A nanobody against a Planctomycetaceae PqqD family protein

The surface that the binder covered on this PqqD family protein, from a Planctomycetaceae bacterium, combined a proline-rich loop near the amino terminus with neighbouring helices and a short turn. The binder was a nanobody of 117 residues. All structures and binding effects described here were inferred by computation, and none was observed in an experiment.

Target sequence: MSSATAAANASMVPSTQRPIPLERRNDLVVKRIEYKGISSYVIKDPVGLKYHRLQQEQYRTLELLDGVRSLDDIKTELQRLFPALHFTLPDVQHLITDFHNKGLV

Starting nanobody: QVQLQESGGGLVQPGGSLRLSCAASGSISRLDVMGWYRQAPGKQRELVAAIRRNGSTNYADSVKGRFTISRDNAKNTVYLQMNSLKPEDTAVYYCTALRLEKFEFYWGQGTQVTVSS

Predicted structure:
């Protein structure tokens, strides 16, 4: 299967290390809410006229989507920011996909 | 299984315009994001513009108001209209595509854009 060799040459970086071509929308309005010692973020989508509520680690994931960071980069930074939580690559991927489906990225 | 073919690069004077095209072929269903990166010599790659399947867009601050990304879903082609070009826009421009299912990434070979008198 010679096509596999050509594909390997064209794809020299693992997919988890490739920059993700998604970025947080600049027109989102964000308000941080602290309630009973727990922080959450309300995101207003002015185009869709919708509100989304994110927990702190979810919001930080959204902010880390800058078109340069890879999946690995985001997981590494989340683990640094939230050392008491456990992040897997599938968890981060799922969250990014959810952001895309909601129109936040 | 997805091939991206760029065209439209070249040499242009400051203040001029160029239109880049990128045609996707192969297993092209459900490409969730298509877009353009650029890389100038000695600089990191930066996301210039991205467009999703539903038509929504993002732009780098440095190109906002001057560049327009658009997508023809019937032709699976993405375009970058670049107006009011500046020497700082000189770079190799790469077409990219992302299928979020299984996080599959695709890159074109790049096309050179040079803005110089």

Residues are numbered sequentially along each chain, without an antibody numbering scheme. In the starting model, the nanobody's V33, Y37, L47, L98 and F105 gathered around target P21. Its F103 lay among target I20, L71, Q93 and I96, while its D32 and L100 met target H100. Every substitution below was made in the binder, and each candidate was compared with the reference, the best design up to that point.

1. The L100→V variant, altered in CDR3, gained predicted affinity and became the reference. Leucine had rested against target H100, whereas the shorter, branched valine reached both H100 and T97 on that helix. The pose also shifted: binder Y37 acquired a hydrogen bond to the backbone of target L22, binder Q44 met target V68, and binder R52 came near the like charge of target R25. The gain may therefore have reflected the new seating as much as the local fit.

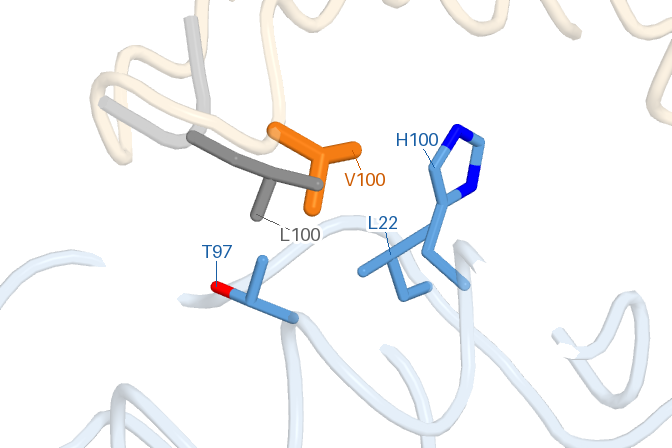
L100→V is shown with target L22, T97 and H100, with the old side chain gray, the new one orange and target residues blue. The close-ups each come from a single predicted structure, whose polar contacts are dashed; a bond that most other predictions lack is treated as absent in the text.

2. Predicted binding after Y106→L, at the end of CDR3, was greatly reduced, and the complex could not be modelled with confidence. The tyrosine had made no lasting contact with the target, so the interface did not explain the result. It may have supported the nanobody's own loop structure.

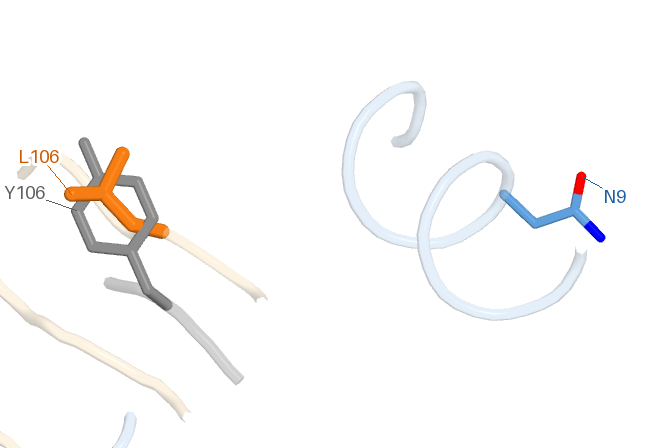
Y106→L is shown near target N9.

3. Consider V100→P in CDR3, which severely hurt predicted binding and left no reliable pose. Valine had lain against target T97 and H100. Proline is similar in size, but it restricts the backbone and removes an amide hydrogen, so the loop may have been unable to keep its binding shape.

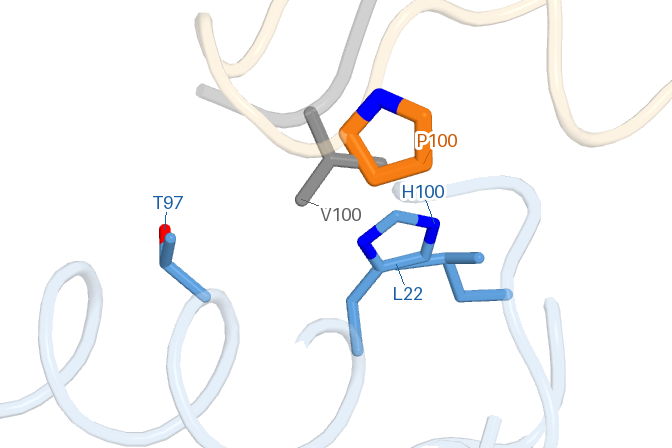
V100→P is shown with target L22, T97 and H100.

4. A candidate carrying R52→D in CDR2, with T96→F and Y106→A in CDR3, was built from the reference. It was predicted to be much the weaker binder, and its placement was uncertain. Binder R52 had hydrogen-bonded to the backbone of target V105, binder T96 had touched target P21, and binder Y106 had lacked a regular partner. Aspartate might have complemented nearby target R25, while phenylalanine might have crowded P21, but the separate effects could not be distinguished.

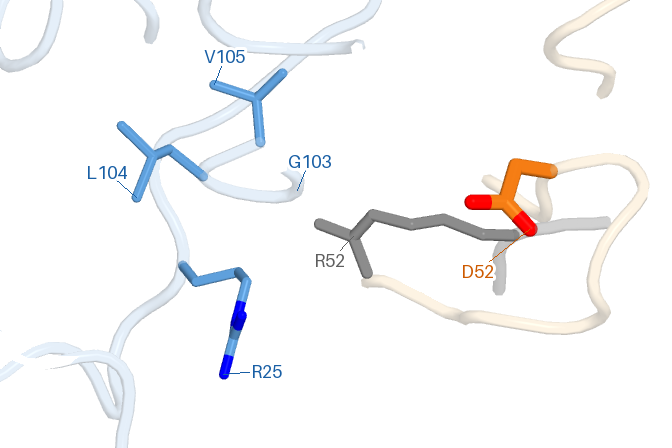
R52→D is shown with target R25, G103, L104 and V105.

5. After F103→P in CDR3, the binder showed a large predicted loss in affinity, with no dependable model of the complex. The phenyl ring had nestled among target I20, L71, Q93 and I96. Proline probably lacked the reach to cover this largely nonpolar patch, and it also constrained the loop.

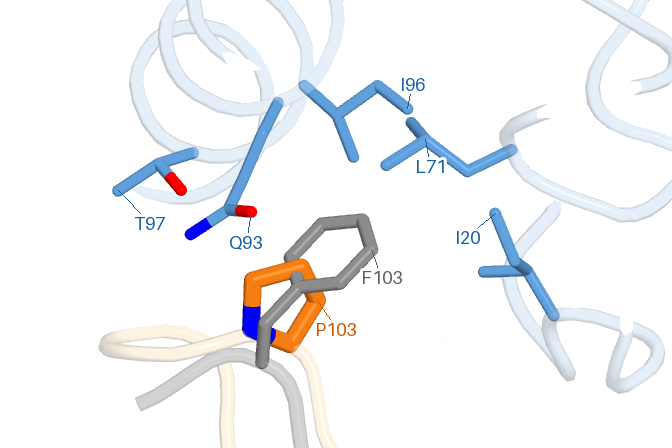
F103→P is shown laid onto the reference pose, with target I20, L71, Q93, I96 and T97.

6. In silico, the affinity of the F103→H variant declined steeply, and its binding position was unresolved. Histidine offered a smaller, more polar ring to target I20, L71, Q93 and I96. In this reference it may have found no arrangement that compensated for the lost hydrophobic contact.

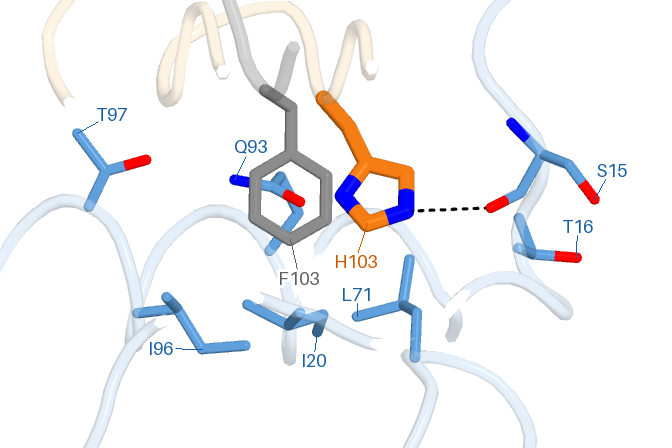
F103→H is shown with target S15, T16, I20, L71, Q93, I96 and T97.

7. The R52→I variant, altered in CDR2, lost predicted affinity. Isoleucine removed the like-charge pairing with target R25, but it could not replace arginine's hydrogen bond to the backbone of target V105, and it only grazed target H100 and V105. As the pose shifted, binder V33 and Y37 gained packing along target P19, P21 and L22, while Y37 lost its bond to L22 and binder Q44 and N58 left target V68 and R25. Arginine's polar reach was apparently worth more than relief from repulsion.

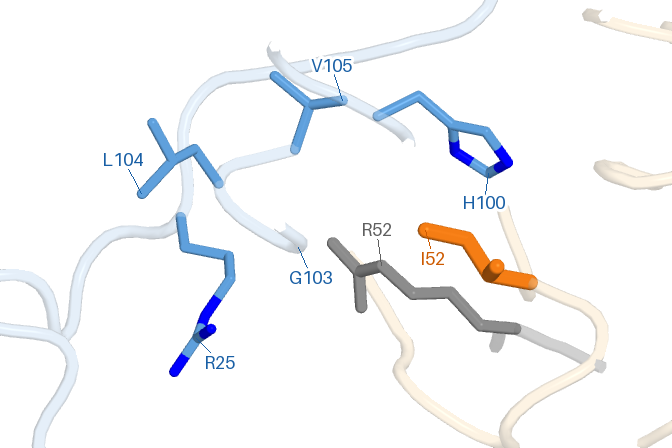
R52→I is shown with target R25, H100, G103, L104 and V105.

8. Predicted binding after D32→Y, R52→F and L98→R, one in each CDR, was sharply reduced, and no convincing pose emerged. Binder D32 had brushed target H100, binder R52 had bonded to the backbone of target V105, and binder L98 had covered target P21 and L22. The candidate added bulk, removed a hydrogen-bond donor and brought charge to a nonpolar contact, any of which could have contributed.

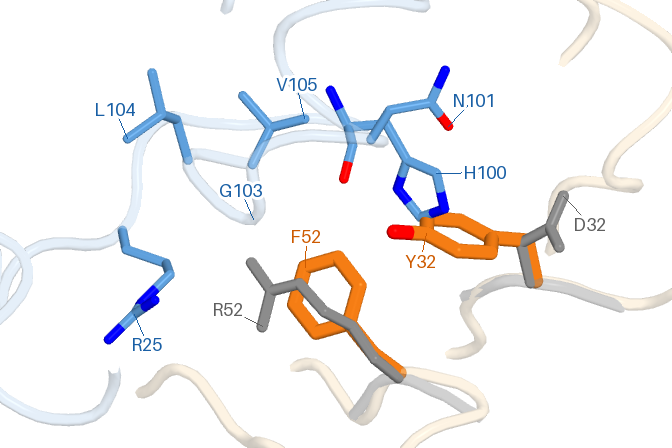
R52→F and D32→Y are shown laid onto the reference pose, with target R25, H100, N101, G103, L104 and V105.

9. Now consider F103→Y, which badly hurt predicted binding and gave no trustworthy placement. Tyrosine retained the ring that had contacted target I20, L71, Q93 and I96, adding only a hydroxyl at its tip. The patch may have had neither room nor a polar partner at that depth.

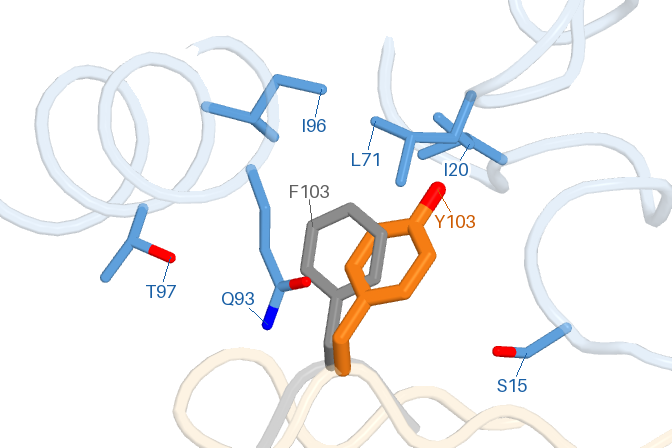
F103→Y is shown with target S15, I20, L71, Q93, I96 and T97.

10. The V33→Q candidate, altered in CDR1, was predicted to be neither appreciably stronger nor weaker than the reference, and it was not retained. Valine had only skimmed target L22 and H100. Glutamine formed a hydrogen bond to H100, and binder R52 no longer lay close to target R25. The new bond may merely have repaid the cost of taking a polar group out of water.

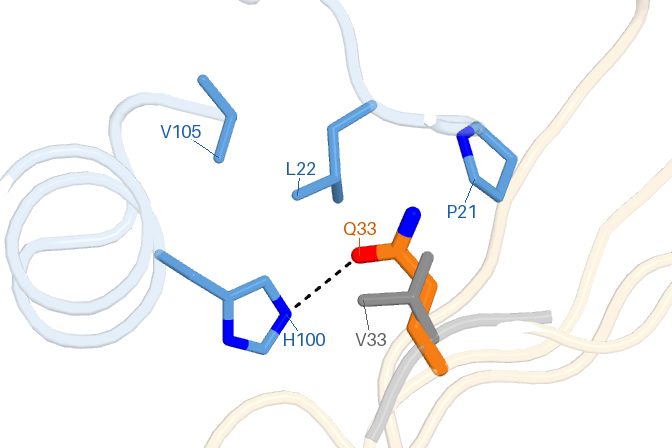
V33→Q is shown with target P21, L22, H100 and V105.

11. After L98→K in CDR3, the binder showed a heavy predicted loss in affinity and could not be positioned reliably. Leucine had supplied a hydrocarbon surface to target P21 and L22. Neither side chain can balance a charge, so burying lysine there was probably costly.

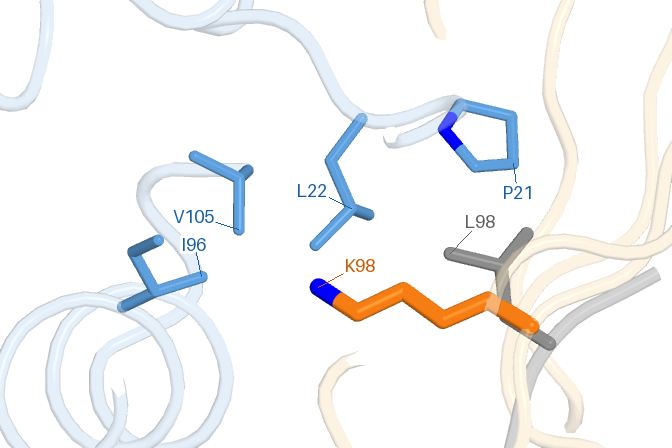
L98→K is shown laid onto the reference pose, with target P21, L22, I96 and V105.

12. The computed affinity of the F105→Y variant, altered in CDR3, declined relative to the reference. Phenylalanine had contacted target I20 and P21. Tyrosine extended this packing to target R18 and P19 and hydrogen-bonded to the backbone of target S15 and R18. However, binder L98 lost target P21, and binder D61 lost its bond to target N26. The larger side chain seemed to gain its contacts at the expense of others.

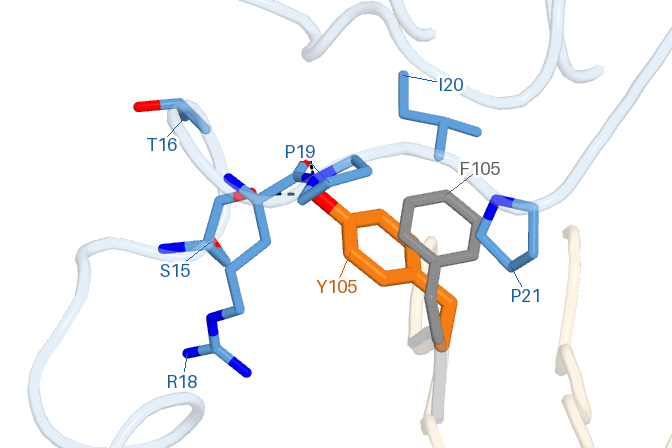
F105→Y is shown with target S15, T16, R18, P19, I20 and P21.

13. The F105→L variant gained predicted affinity and became the reference, retaining binder V100. Where phenylalanine had met target I20 and P21, leucine met R18 and P21. The pose shifted, bringing binder V33 onto target P21 and binder Y37 onto target P19. The Y37 hydrogen bond moved from the backbone of target L22 to that of I20, binder Q44 left target V68, and binder R52 drew away from target R25. A smaller nonpolar side chain plausibly let the nanobody settle better around the proline-rich loop.

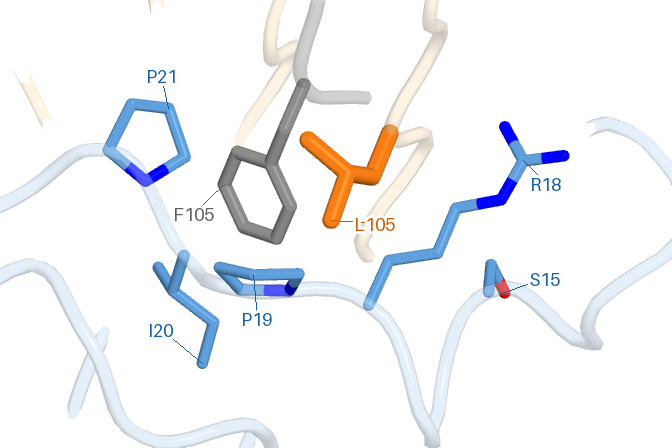
F105→L is shown with target S15, R18, P19, I20 and P21.

14. Predicted binding after L98→W was greatly reduced. Tryptophan kept leucine's contacts with target P21 and L22 and added target I20 and I96, while binder F103 and L105 gained contacts with target S15. Yet binder V33 lost target P21, and the backbone of binder V100 lost its hydrogen bond to target T97. The bulky indole may have displaced its neighbours.

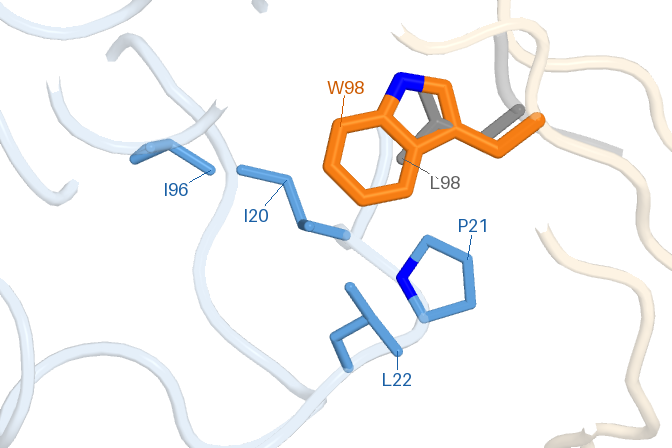
L98→W is shown with target I20, P21, L22 and I96.

15. Consider F103→H on the reference containing binder L105: it left predicted binding about the same and was not retained. Histidine kept phenylalanine's contacts with target I20 and L71, exchanged Q93 for S15 and T16, and hydrogen-bonded to the S15 backbone. Binder V100 also reached target I96, and the backbone of binder E101 bonded to target Q93. The contrast with candidate 6 suggested that the smaller residue at binder position 105 allowed histidine a compensating arrangement.

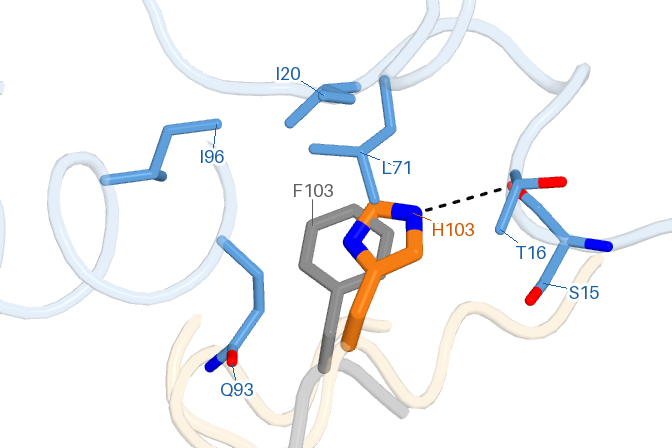
F103→H is shown with target S15, T16, I20, L71, Q93 and I96.

16. The D32→A candidate, altered in CDR1, was predicted to be much the weaker binder. Alanine still touched target H100, as aspartate had. Binder F103 gained target I96, while the backbone of binder V100 lost its bond to target T97. These modest changes did not account for so large a decline, although the carboxylate may have favoured the histidine electrostatically or helped organise the binder's loops.

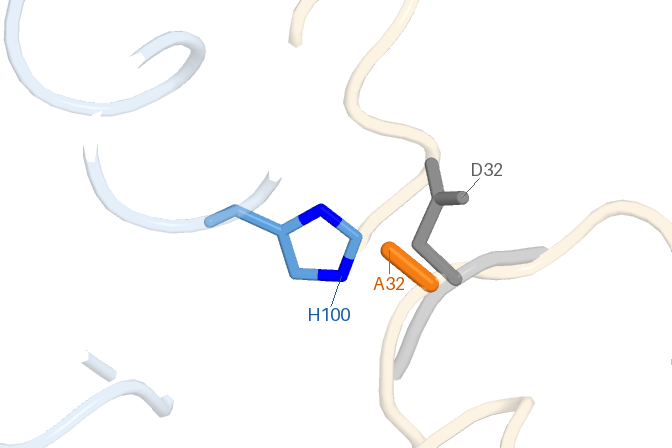
D32→A is shown with target H100.

17. After L31→M in CDR1, with V100→L and K102→G in CDR3, the binder showed a predicted gain in affinity, and all three substitutions entered the reference. Binder residue 31 stayed clear of the target. The restored leucine kept valine's packing against target T97 and H100, but its backbone bonded to target Q93 instead of T97. Glycine lightly touched Q93, where lysine had made no stable contact. Elsewhere, binder R45 reached target P19, binder W107 reached target S11, and the backbone of binder L105 bonded to target S15. Glycine's flexibility may have helped, but no single substitution could be credited.

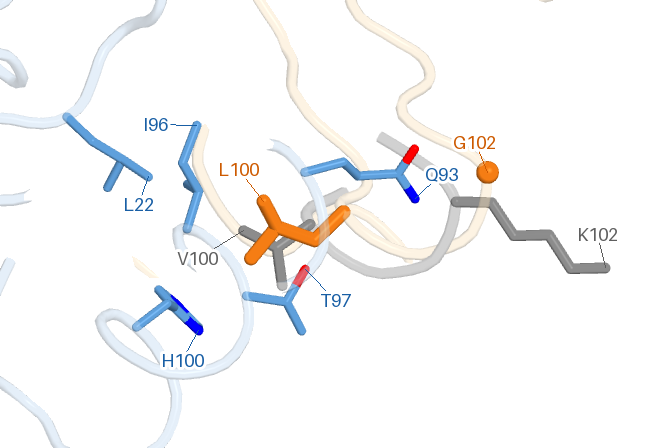
V100→L and K102→G are shown with target L22, Q93, I96, T97 and H100.

18. In silico, the affinity of the L98→I variant declined. Leucine had spanned target P21 and L22, whereas isoleucine met only P21. Binder L100 and F103 picked up target L22 and T16 respectively, but binder L105 lost target I20, and binder W107 lost target A10 and S11. Since the isomers are equal in size and similarly nonpolar, the position of the branch probably mattered.

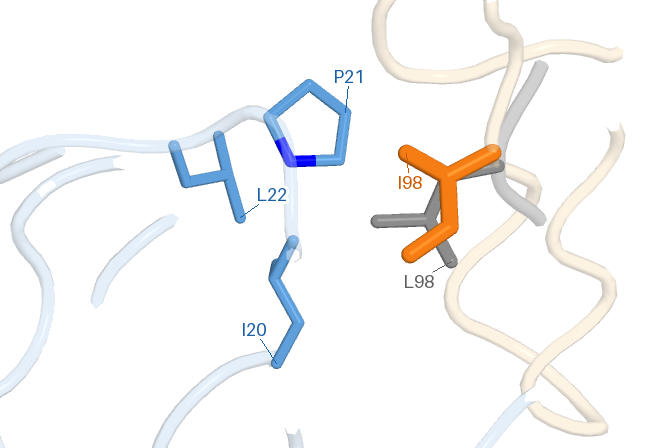
L98→I is shown with target I20, P21 and L22.

19. The L105→F variant, a return to the starting residue, lost a great deal of predicted affinity. Phenylalanine lay against target S15, R18 and I20, but it gave up leucine's contact with target P21 and the backbone hydrogen bonds to S15 and R18. Binder Y94 gained target A7, while binder L98, L100 and W107 lost contacts with target L22, Q93 and S11 respectively. As in candidates 12 and 13, an aromatic ring appeared too bulky for the best fit here.

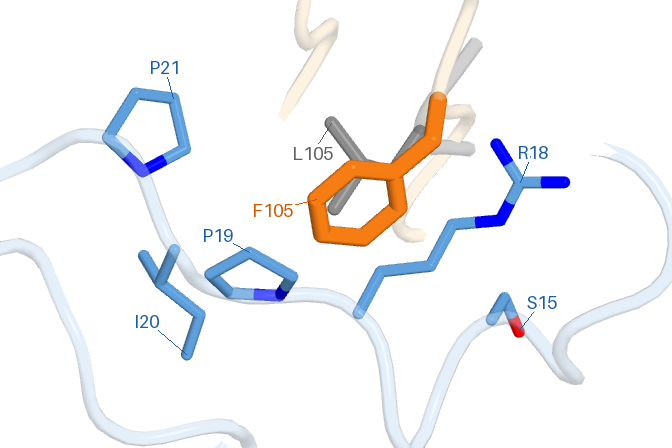
L105→F is shown with target S15, R18, P19, I20 and P21.

The best design overall was candidate 17, which differed from the start by L31→M, K102→G and F105→L, position 100 having returned to leucine. It was predicted to bind far better than the starting nanobody, and its interface was modelled with confidence.

Final nanobody: QVQLQESGGGLVQPGGSLRLSCAASGSISRMDVMGWYRQAPGKQRELVAAIRRNGSTNYADSVKGRFTISRDNAKNTVYLQMNSLKPEDTAVYYCTALRLEGFELYWGQGTQVTVSS

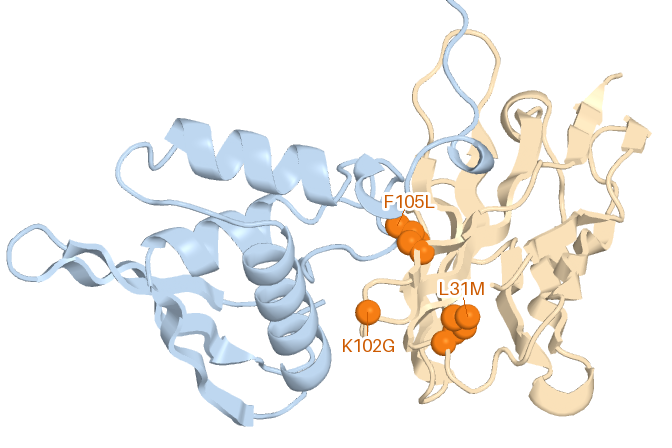
The whole final complex is shown with the target pale blue, the binder pale orange and the side chains that differ from the start as orange spheres.

The predictions favoured a close, mainly nonpolar fit around the target loop from R18 to L22. Binder L98 and L105 carried much of this fit, and leucine was preferred to every alternative tried at both positions. Binder V33 and T96 and the framework residues Y37, R45, L47 and W107 completed the enclosure, with Y37, L105 and W107 hydrogen-bonding to the target backbone. Binder position 103 favoured phenylalanine against target I20, L71 and Q93, with histidine tolerated only in the L105 background. Position 100 accepted valine or leucine against target T97 and H100. At the polar edge, the models favoured binder D32 beside target H100 and binder R52 reaching the backbone of target V105.

The predictions disfavoured charge or extra bulk at binder position 98, aromatic rings at 105, proline at 100 or 103, and tyrosine at 103. They also argued for keeping binder Y106, despite its lack of a steady contact. Added contacts did not reliably raise predicted affinity, particularly when neighbouring residues lost their own.